Student: The target is a bacterial type II toxin-antitoxin system HigB family toxin: MRVISEKTLRTFWERYPTAEKPLQAWLAEVKRAQWASPAQVKTRFPNASIIRDNRLVFDIGGTRFRLVVWINYTHQAIYVKWFGTHAEYDRIDVERVEP

The starting binder is: SLTIKDVFKEFDIPDPELYEYFLEQMYKELKEKSQEAIKSEEDYEDLVFFMFFVMEMIKEELKRRRPNTEEAKELIKKIVKEEVEEFFEDLLEQ

The predicted pose of the binder on its target:
Amino acid sequence: MRVISEKTLRTFWERYPTAEKPLQAWLAEVKRAQWASPAQVKTRFPNASIIRDNRLVFDIGGTRFRLVVWINYTHQAIYVKWFGTHAEYDRIDVERVEP
Amino acid sequence: SLTIKDVFKEFDIPDPELYEYFLEQMYKELKEKSQEAIKSEEDYEDLVFFMFFVMEMIKEELKRRRPNTEEAKELIKKIVKEEVEEFFEDLLEQ
């Protein structure tokens, strides 16, 4: 699947250097994937949380980080919307992660 | 395996007035930023997919909130401005 954008992920691990290896591993996995549903995502990433049909939260670096994404299964694209520590994630309204 | 042309075919907001307003706001916000931040074919393709995701966010919010036309335009303006600023902030930091 295409990740929008890989440059955005780079800014995340520049901000959080210990996230680099796990974000690169996630990116490599996603680039190879052809997920058609949230269920297929959870098969590969069992700890992923489904917020709405097309919004997911991944655990990155064990439990240290959260990556919030929007997925379009038809276009095979993932928009990376937000990244931060577990503590930062707990303070946001994930159902309302909007502009 | 969708192409960038296939993504462009999916650009649609059902209300034509709101669709035109969305395009005007995207052009307004992208006009100066894209020239400095878009340096490769990959950057351009990312921009097109980004615009598509912004449009889908807007469509979801219009469907959820069911705003009148003036409220919808304010929502479109806000979302486009905030998303474009965030997207190019990431790209320009390189």
């Amino acid at each position: 699947m295409r990740v929008i954008s890989e440059k955005t992920l780079r800014t995340f691990w520049e901000r959080y250097p210990t996230a680099e290896k796990p974000l690169q591993a996630w990116l490599a996995e996603v680039k190879r994937a052809q997920w058609a549903s949230p269920a297929q995502v959870k098969t590969r990433f069992p700890n992923a949380s489904i917020i709405r049909d097309n919004r997911l939260v991944f655990d990155i670096g064990g439990t240290r980080f959260r990556l919030v994404v929007w997925i379009n299964y038809t276009h095979q694209a993932i928009y990376v919307k937000w990244f931060g520590t577990h503590a930062e994630y707990d303070r946001i309204d994930v159902e309302r992660v909007e502009p | 395996s969708l192409t960038i042309k296939d993504v462009f075919k999916e650009f649609d907001i059902p209300d034509p007035e709101l669709y035109e307003y969305f395009l005007e706001q995207m052009y307004k916000e992208l006009k100066e930023k894209s020239q400095e931040a878009i340096k490769s074919e990959e950057d351009y393709e990312d921009l097109v997919f980004f615009m598509f995701f912004v449009m889908e966010m807007i469509k979801e919010e219009l469907k959820r909130r069911r705003p009148n036309t003036e409220e919808a335009k304010e929502l479109i303006k806000k979302i486009v401005k905030e998303e474009v600023e965030e997207f190019f902030e990431d790209l320009l930091e390189q």

Tutor: All structures and binding effects here are computed, and only experiments could confirm them.

Student: What does Leu2Asn/Phe49Ala do to the binder?

Tutor: The modelled interface deteriorates sharply. Leu2 rested against the target's His75, and Phe49 covered its Arg2, Ile4 and Ala77. The variant cannot be placed reliably, perhaps because alanine leaves that patch bare, though either replacement could be responsible.

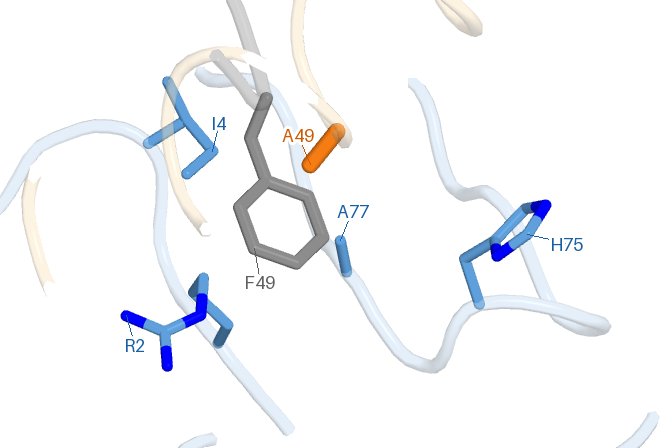
Phe49Ala near target Arg2, Ile4, His75 and Ala77, with the old side chain gray, the new one orange and target residues blue. Only one of the repeated predictions is pictured each time, with dashes for its possible hydrogen bonds; the text follows the consensus of the predictions, so the two can differ.

Student: What about Ile79Tyr/Leu91Asp?

Tutor: Predicted affinity is essentially unchanged, so the starting design remains the incumbent. Neither side chain at binder position 79 holds a steady contact. Asp91 only grazes the target's Lys7, where Leu91 lay, while binder Met57 gains contact with target Lys81.

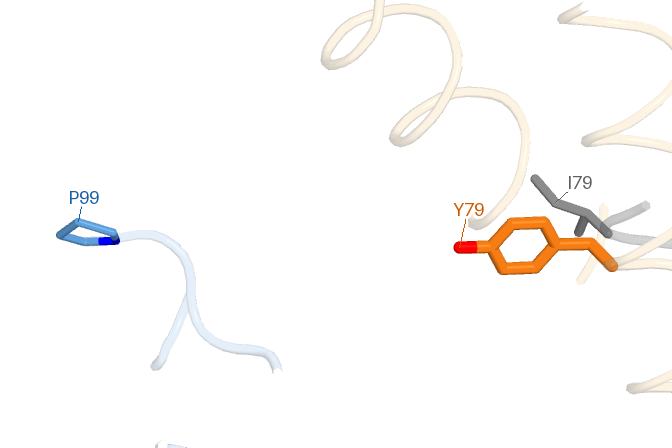
Ile79Tyr with target Pro99.

Student: And Asp46Glu/Arg64Lys?

Tutor: This variant is predicted to destabilize the complex. Asp46 formed a salt bridge with target Arg2, but the longer glutamate lies against target Ile4 instead, and binder Glu42 loses its backbone hydrogen bond to Arg2. Lys64 leaves the like-charged target Arg96 without finding a partner. I infer that the acid's reach matters at 46.

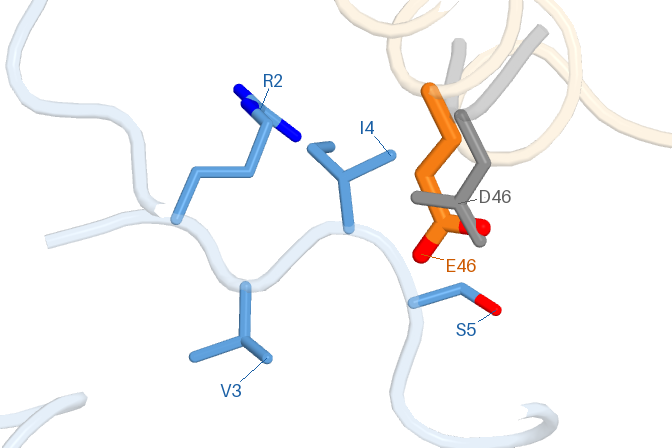
Asp46Glu with target Arg2, Val3, Ile4 and Ser5.

Student: How does Glu45Arg/Ile79Leu fare?

Tutor: The modelled interface holds about level. Arg45 gives up the glutamate's salt bridge to target Arg2, Leu79 makes no lasting contact, and binder Glu60 loses its bridge to target Arg52. Those bridges appear dispensable.

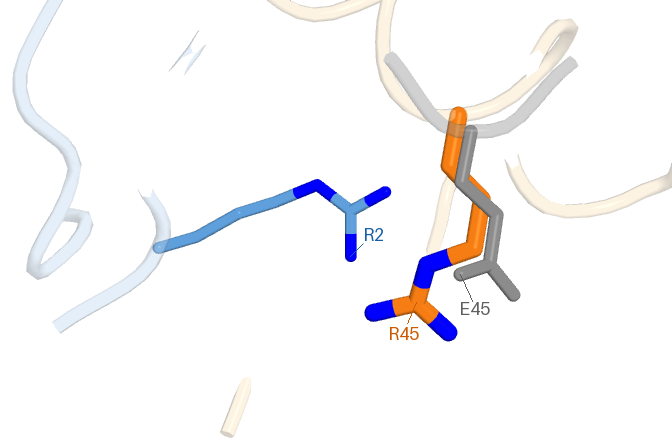
Glu45Arg with target Arg2.

Student: Suppose the binder carries Glu60Ala/Arg64Gln.

Tutor: That is computed to be roughly neutral. Glu60's salt bridges to target Arg52 and Arg55 give way to an alanine that just brushes target Trp70. Gln64 removes a positive charge near target Arg96, which might offset the loss.

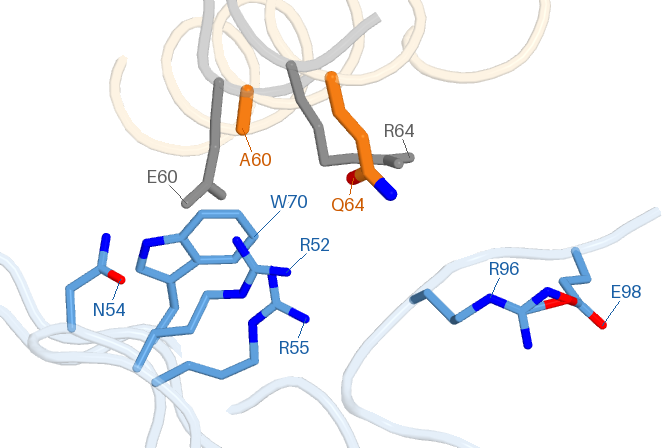
Glu60Ala/Arg64Gln with target Arg52, Asn54, Arg55, Trp70, Arg96 and Glu98.

Student: What happens with Asp43Gln/Phe49Ile?

Tutor: Predicted affinity falls. Gln43 loses the aspartate's salt bridge to target Lys7, and Ile49 keeps only Ile4 of the phenylalanine's target partners. The binder shifts, and its Leu91 also leaves Lys7. A branch so near the backbone may fit poorly at 49, but the lost charge could matter too.

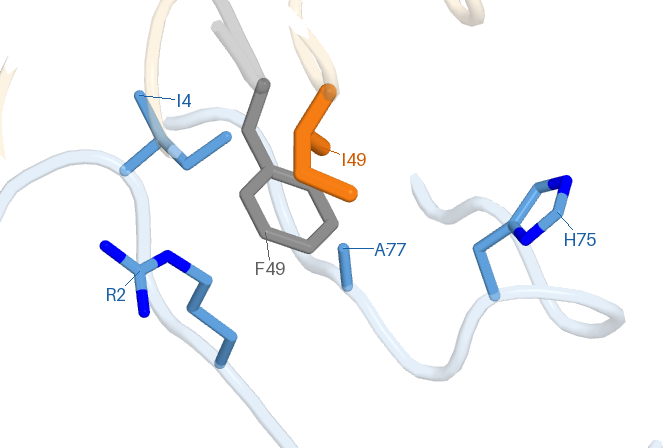
Phe49Ile with target Arg2, Ile4, His75 and Ala77.

Student: And Glu83Asn/Glu93Leu?

Tutor: The modelled interface improves, making this the incumbent. The contacts don't explain why. Glu83 had a hydrogen bond to target Tyr79 and a salt bridge to target Lys81, while Glu93 skimmed target Thr11. Neither new residue has a steady partner.

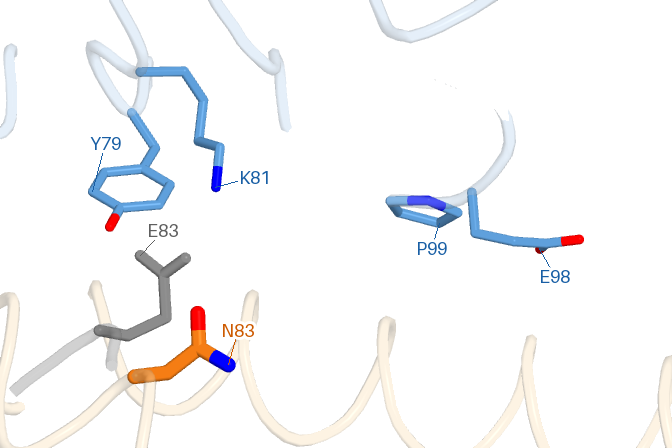
Glu83Asn with target Tyr79, Lys81, Glu98 and Pro99.

Student: On that background, what does Phe49Asp/Phe53Trp do?

Tutor: It is computed to be highly unfavorable, with no dependable binding arrangement. Phe49 covered target Arg2, Ile4 and Ala77, while Phe53 lay across a largely hydrophobic target surface including Trp70, Ile71, Ile78 and Tyr79. Aspartate may be costly to bury, and tryptophan may be too bulky.

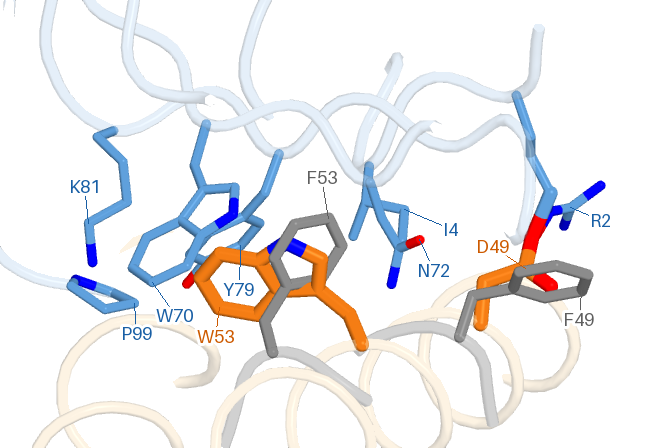
Phe49Asp/Phe53Trp with target Arg2, Ile4, Trp70, Asn72, Tyr79, Lys81 and Pro99.

Student: What about Phe52Gln/Glu86Met?

Tutor: Predicted affinity falls steeply. Gln52 still meets target His75, and Met86 lies against target Lys81, where the glutamate only grazed target Tyr79. However, binder Glu10 loses its hydrogen bond to His75, and binder Arg64 approaches the like-charged target Arg52. A polar side chain may support the histidine poorly.

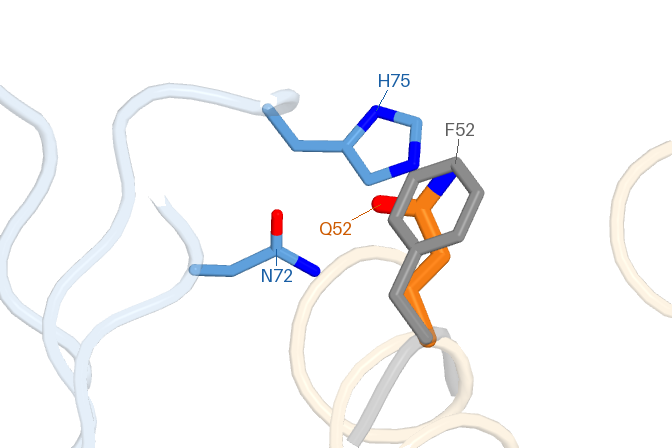
Phe52Gln with target Asn72 and His75.

Student: How does Phe52Met/Arg64Tyr/Asp90Glu compare?

Tutor: It is predicted to stabilize the complex and becomes the incumbent. Met52 retains target His75 and adds target Asn72. Tyr64 lightly touches target Arg52, where the arginine had no steady partner. Asp90 only skimmed target Thr8, whereas Glu90 reaches a hydrogen bond with target Thr11 and a salt bridge with target Arg15. Any of these could contribute.

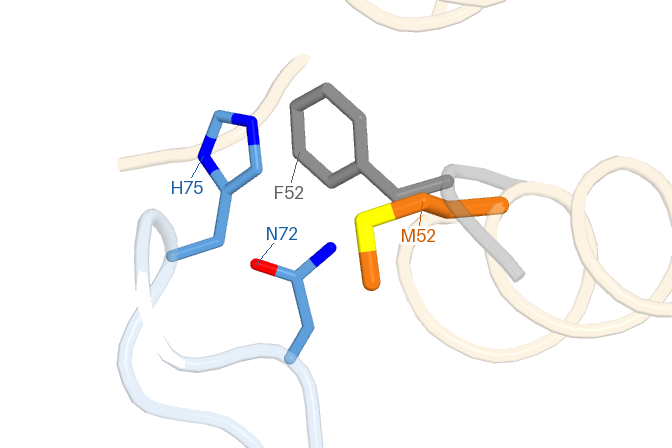
Phe52Met with target Asn72 and His75.

Student: And Glu56Lys/Glu86Pro?

Tutor: The modelled interface deteriorates greatly. Glu56 hydrogen-bonded to target Asn72, but lysine merely brushes target Asn54 and Trp70, and binder Met52 loses Asn72 too. Position 86 has no steady contact either way, though proline could disrupt the binder's fourth helix.

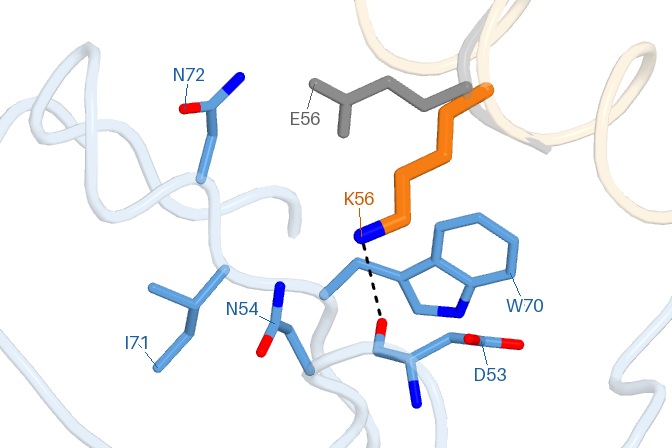
Glu56Lys with target Asp53, Asn54, Trp70, Ile71 and Asn72.

Student: What follows from Glu60Arg/Phe87Ala?

Tutor: A large fall in predicted affinity. Glu60 lay against target Arg52 and Trp70. Arg60 hydrogen-bonds to target Asn54 but brings positive charge beside Arg52, a plausible penalty given that alanine was tolerated. Ala87 loses light contacts with target Ile4 and Tyr79, and binder Leu2 and Glu10 both leave target His75.

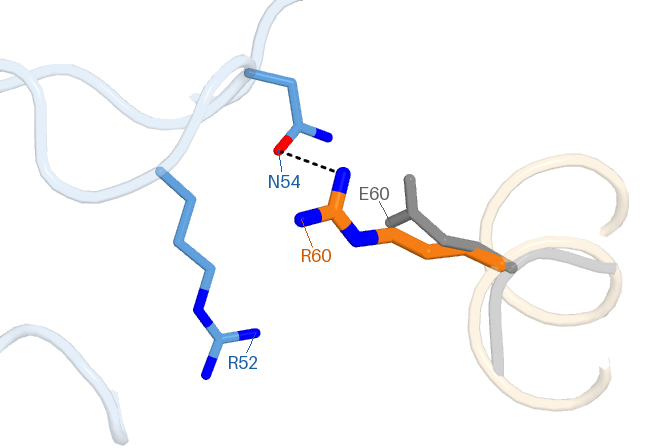
Glu60Arg with target Arg52 and Asn54, the old binder superimposed on the new pose.

Student: What about Glu10Gln/Phe53Arg/Glu61Asn?

Tutor: This is predicted to destabilize the complex severely, and the binder's placement becomes uncertain. Glu10 had hydrogen-bonded to target His75, while Glu61 sat near the like-charged target Glu98. I suspect Arg53, which would put a charge on the hydrophobic surface that phenylalanine covered, but its effect isn't isolated.

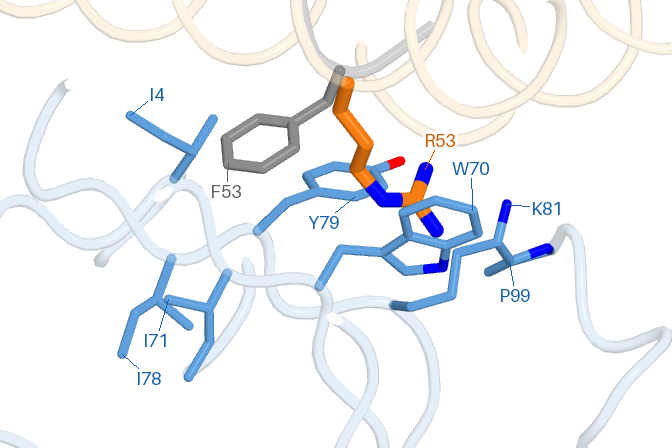
Phe53Arg with target Ile4, Trp70, Ile71, Ile78, Tyr79, Lys81 and Pro99, the variant superimposed on the earlier pose.

Student: And Phe53Thr/Glu60Lys/Glu61Ala?

Tutor: It is computed to be strongly unfavorable, again without a trustworthy placement. Threonine may be too small and polar for the surface around target Trp70 and Tyr79. Lys60 could repel target Arg52, and removing the acid near target Glu98 does not rescue the variant.

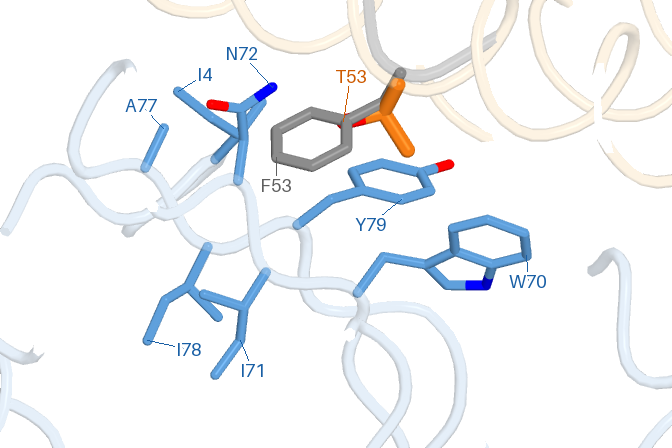
Phe53Thr with target Ile4, Trp70, Ile71, Asn72, Ala77, Ile78 and Tyr79, the variant superimposed on the earlier pose.

Student: What does Met52Leu/Phe53Ile do?

Tutor: Predicted affinity rises, and this becomes the incumbent. Leu52 stays against target His75 and makes a backbone hydrogen bond with target Asn72. Ile53 keeps the phenylalanine's target partners except Ile78, while binder Phe49 trades target Ile4 for His75. This suggests that fit and hydrophobicity matter more at 52 and 53 than aromatic rings.

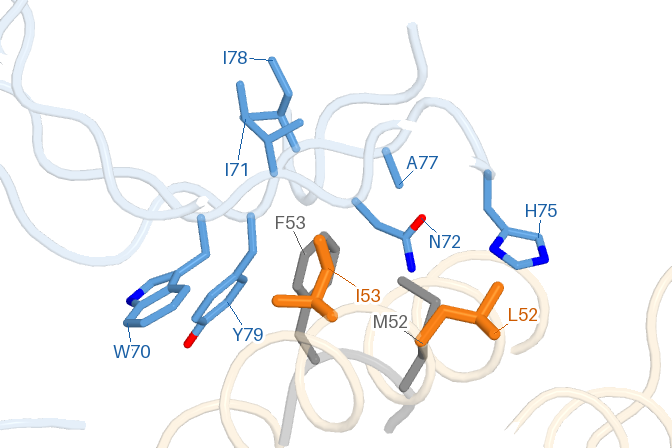
Met52Leu/Phe53Ile with target Trp70, Ile71, Asn72, His75, Ala77, Ile78 and Tyr79.

Student: How about Phe49Leu/Glu56Gln?

Tutor: Predicted affinity hardly moves, so the incumbent stays. Leu49 keeps target Arg2 and Ala77 but loses His75. Gln56 adds hydrogen bonds to target Asn54 and Asn72, where the glutamate simply touched Asn72, while binder Ile53 loses target Ile71 and Asn72. Gains and losses may cancel.

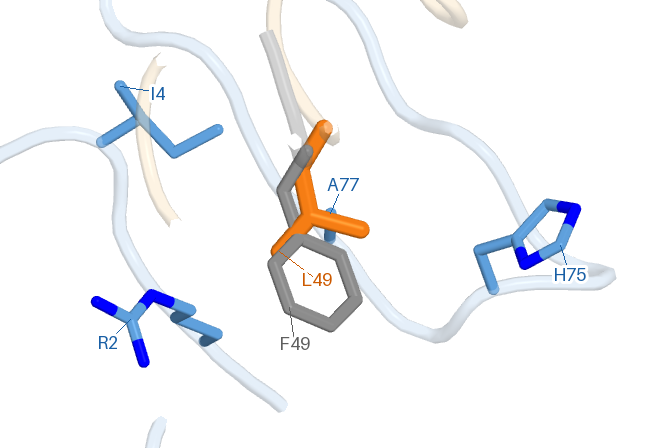
Phe49Leu with target Arg2, Ile4, His75 and Ala77.

Student: And Leu2Gln/Leu52Met?

Tutor: The modelled interface deteriorates drastically, leaving no reliable placement. Leu2 only grazed target His75, while Leu52 engaged both that histidine and target Asn72. Methionine served at 52 earlier, so perhaps it pairs poorly with Ile53, or Leu2 supports the binder's fold. The contacts cannot settle this.

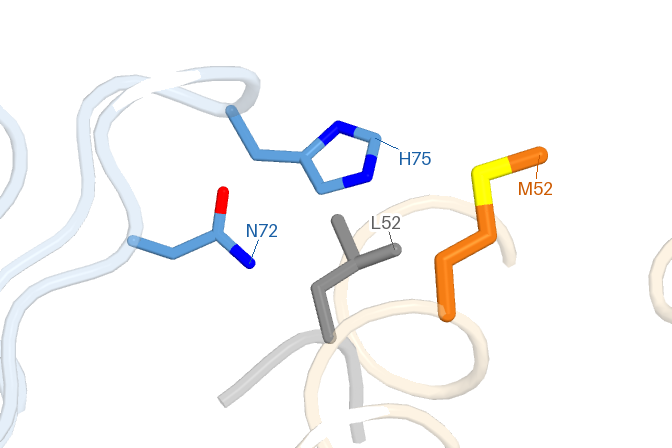
Leu52Met with target Asn72 and His75.

Student: Which design is best overall?

Tutor: The incumbent, carrying Phe52Leu/Phe53Ile/Arg64Tyr/Glu83Asn/Asp90Glu/Glu93Leu, has a confidently modelled interface and far higher predicted affinity than the start: SLTIKDVFKEFDIPDPELYEYFLEQMYKELKEKSQEAIKSEEDYEDLVFFMLIVMEMIKEELKYRRPNTEEAKELIKKIVKENVEEFFEELLLQ

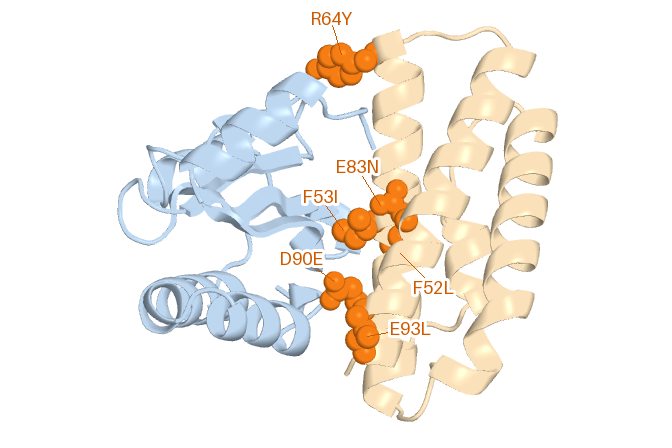
The final complex, with the target pale blue, the binder pale orange and side chains that differ from the start as orange spheres.

Student: What does this target want from a binder?

Tutor: The predictions favor a hydrophobic face on the binder's third helix, set against the target's strands, although paired replacements make each preference an inference. That means phenylalanine or leucine at 49 near target Arg2 and Ala77, leucine at 52 beside target Asn72 and His75, and isoleucine at 53 on target Trp70 and Tyr79, supported by binder Phe50 and Met57.

Around that face, they favor keeping binder Asp43 and Asp46 opposite target Lys7 and Arg2, Glu10 at target His75, glutamate or glutamine at 56, and leucine at 2. They disfavor small or polar residues at 49, 52 and 53, tryptophan at 53, positive charge at 56 or 60, and proline within the fourth helix.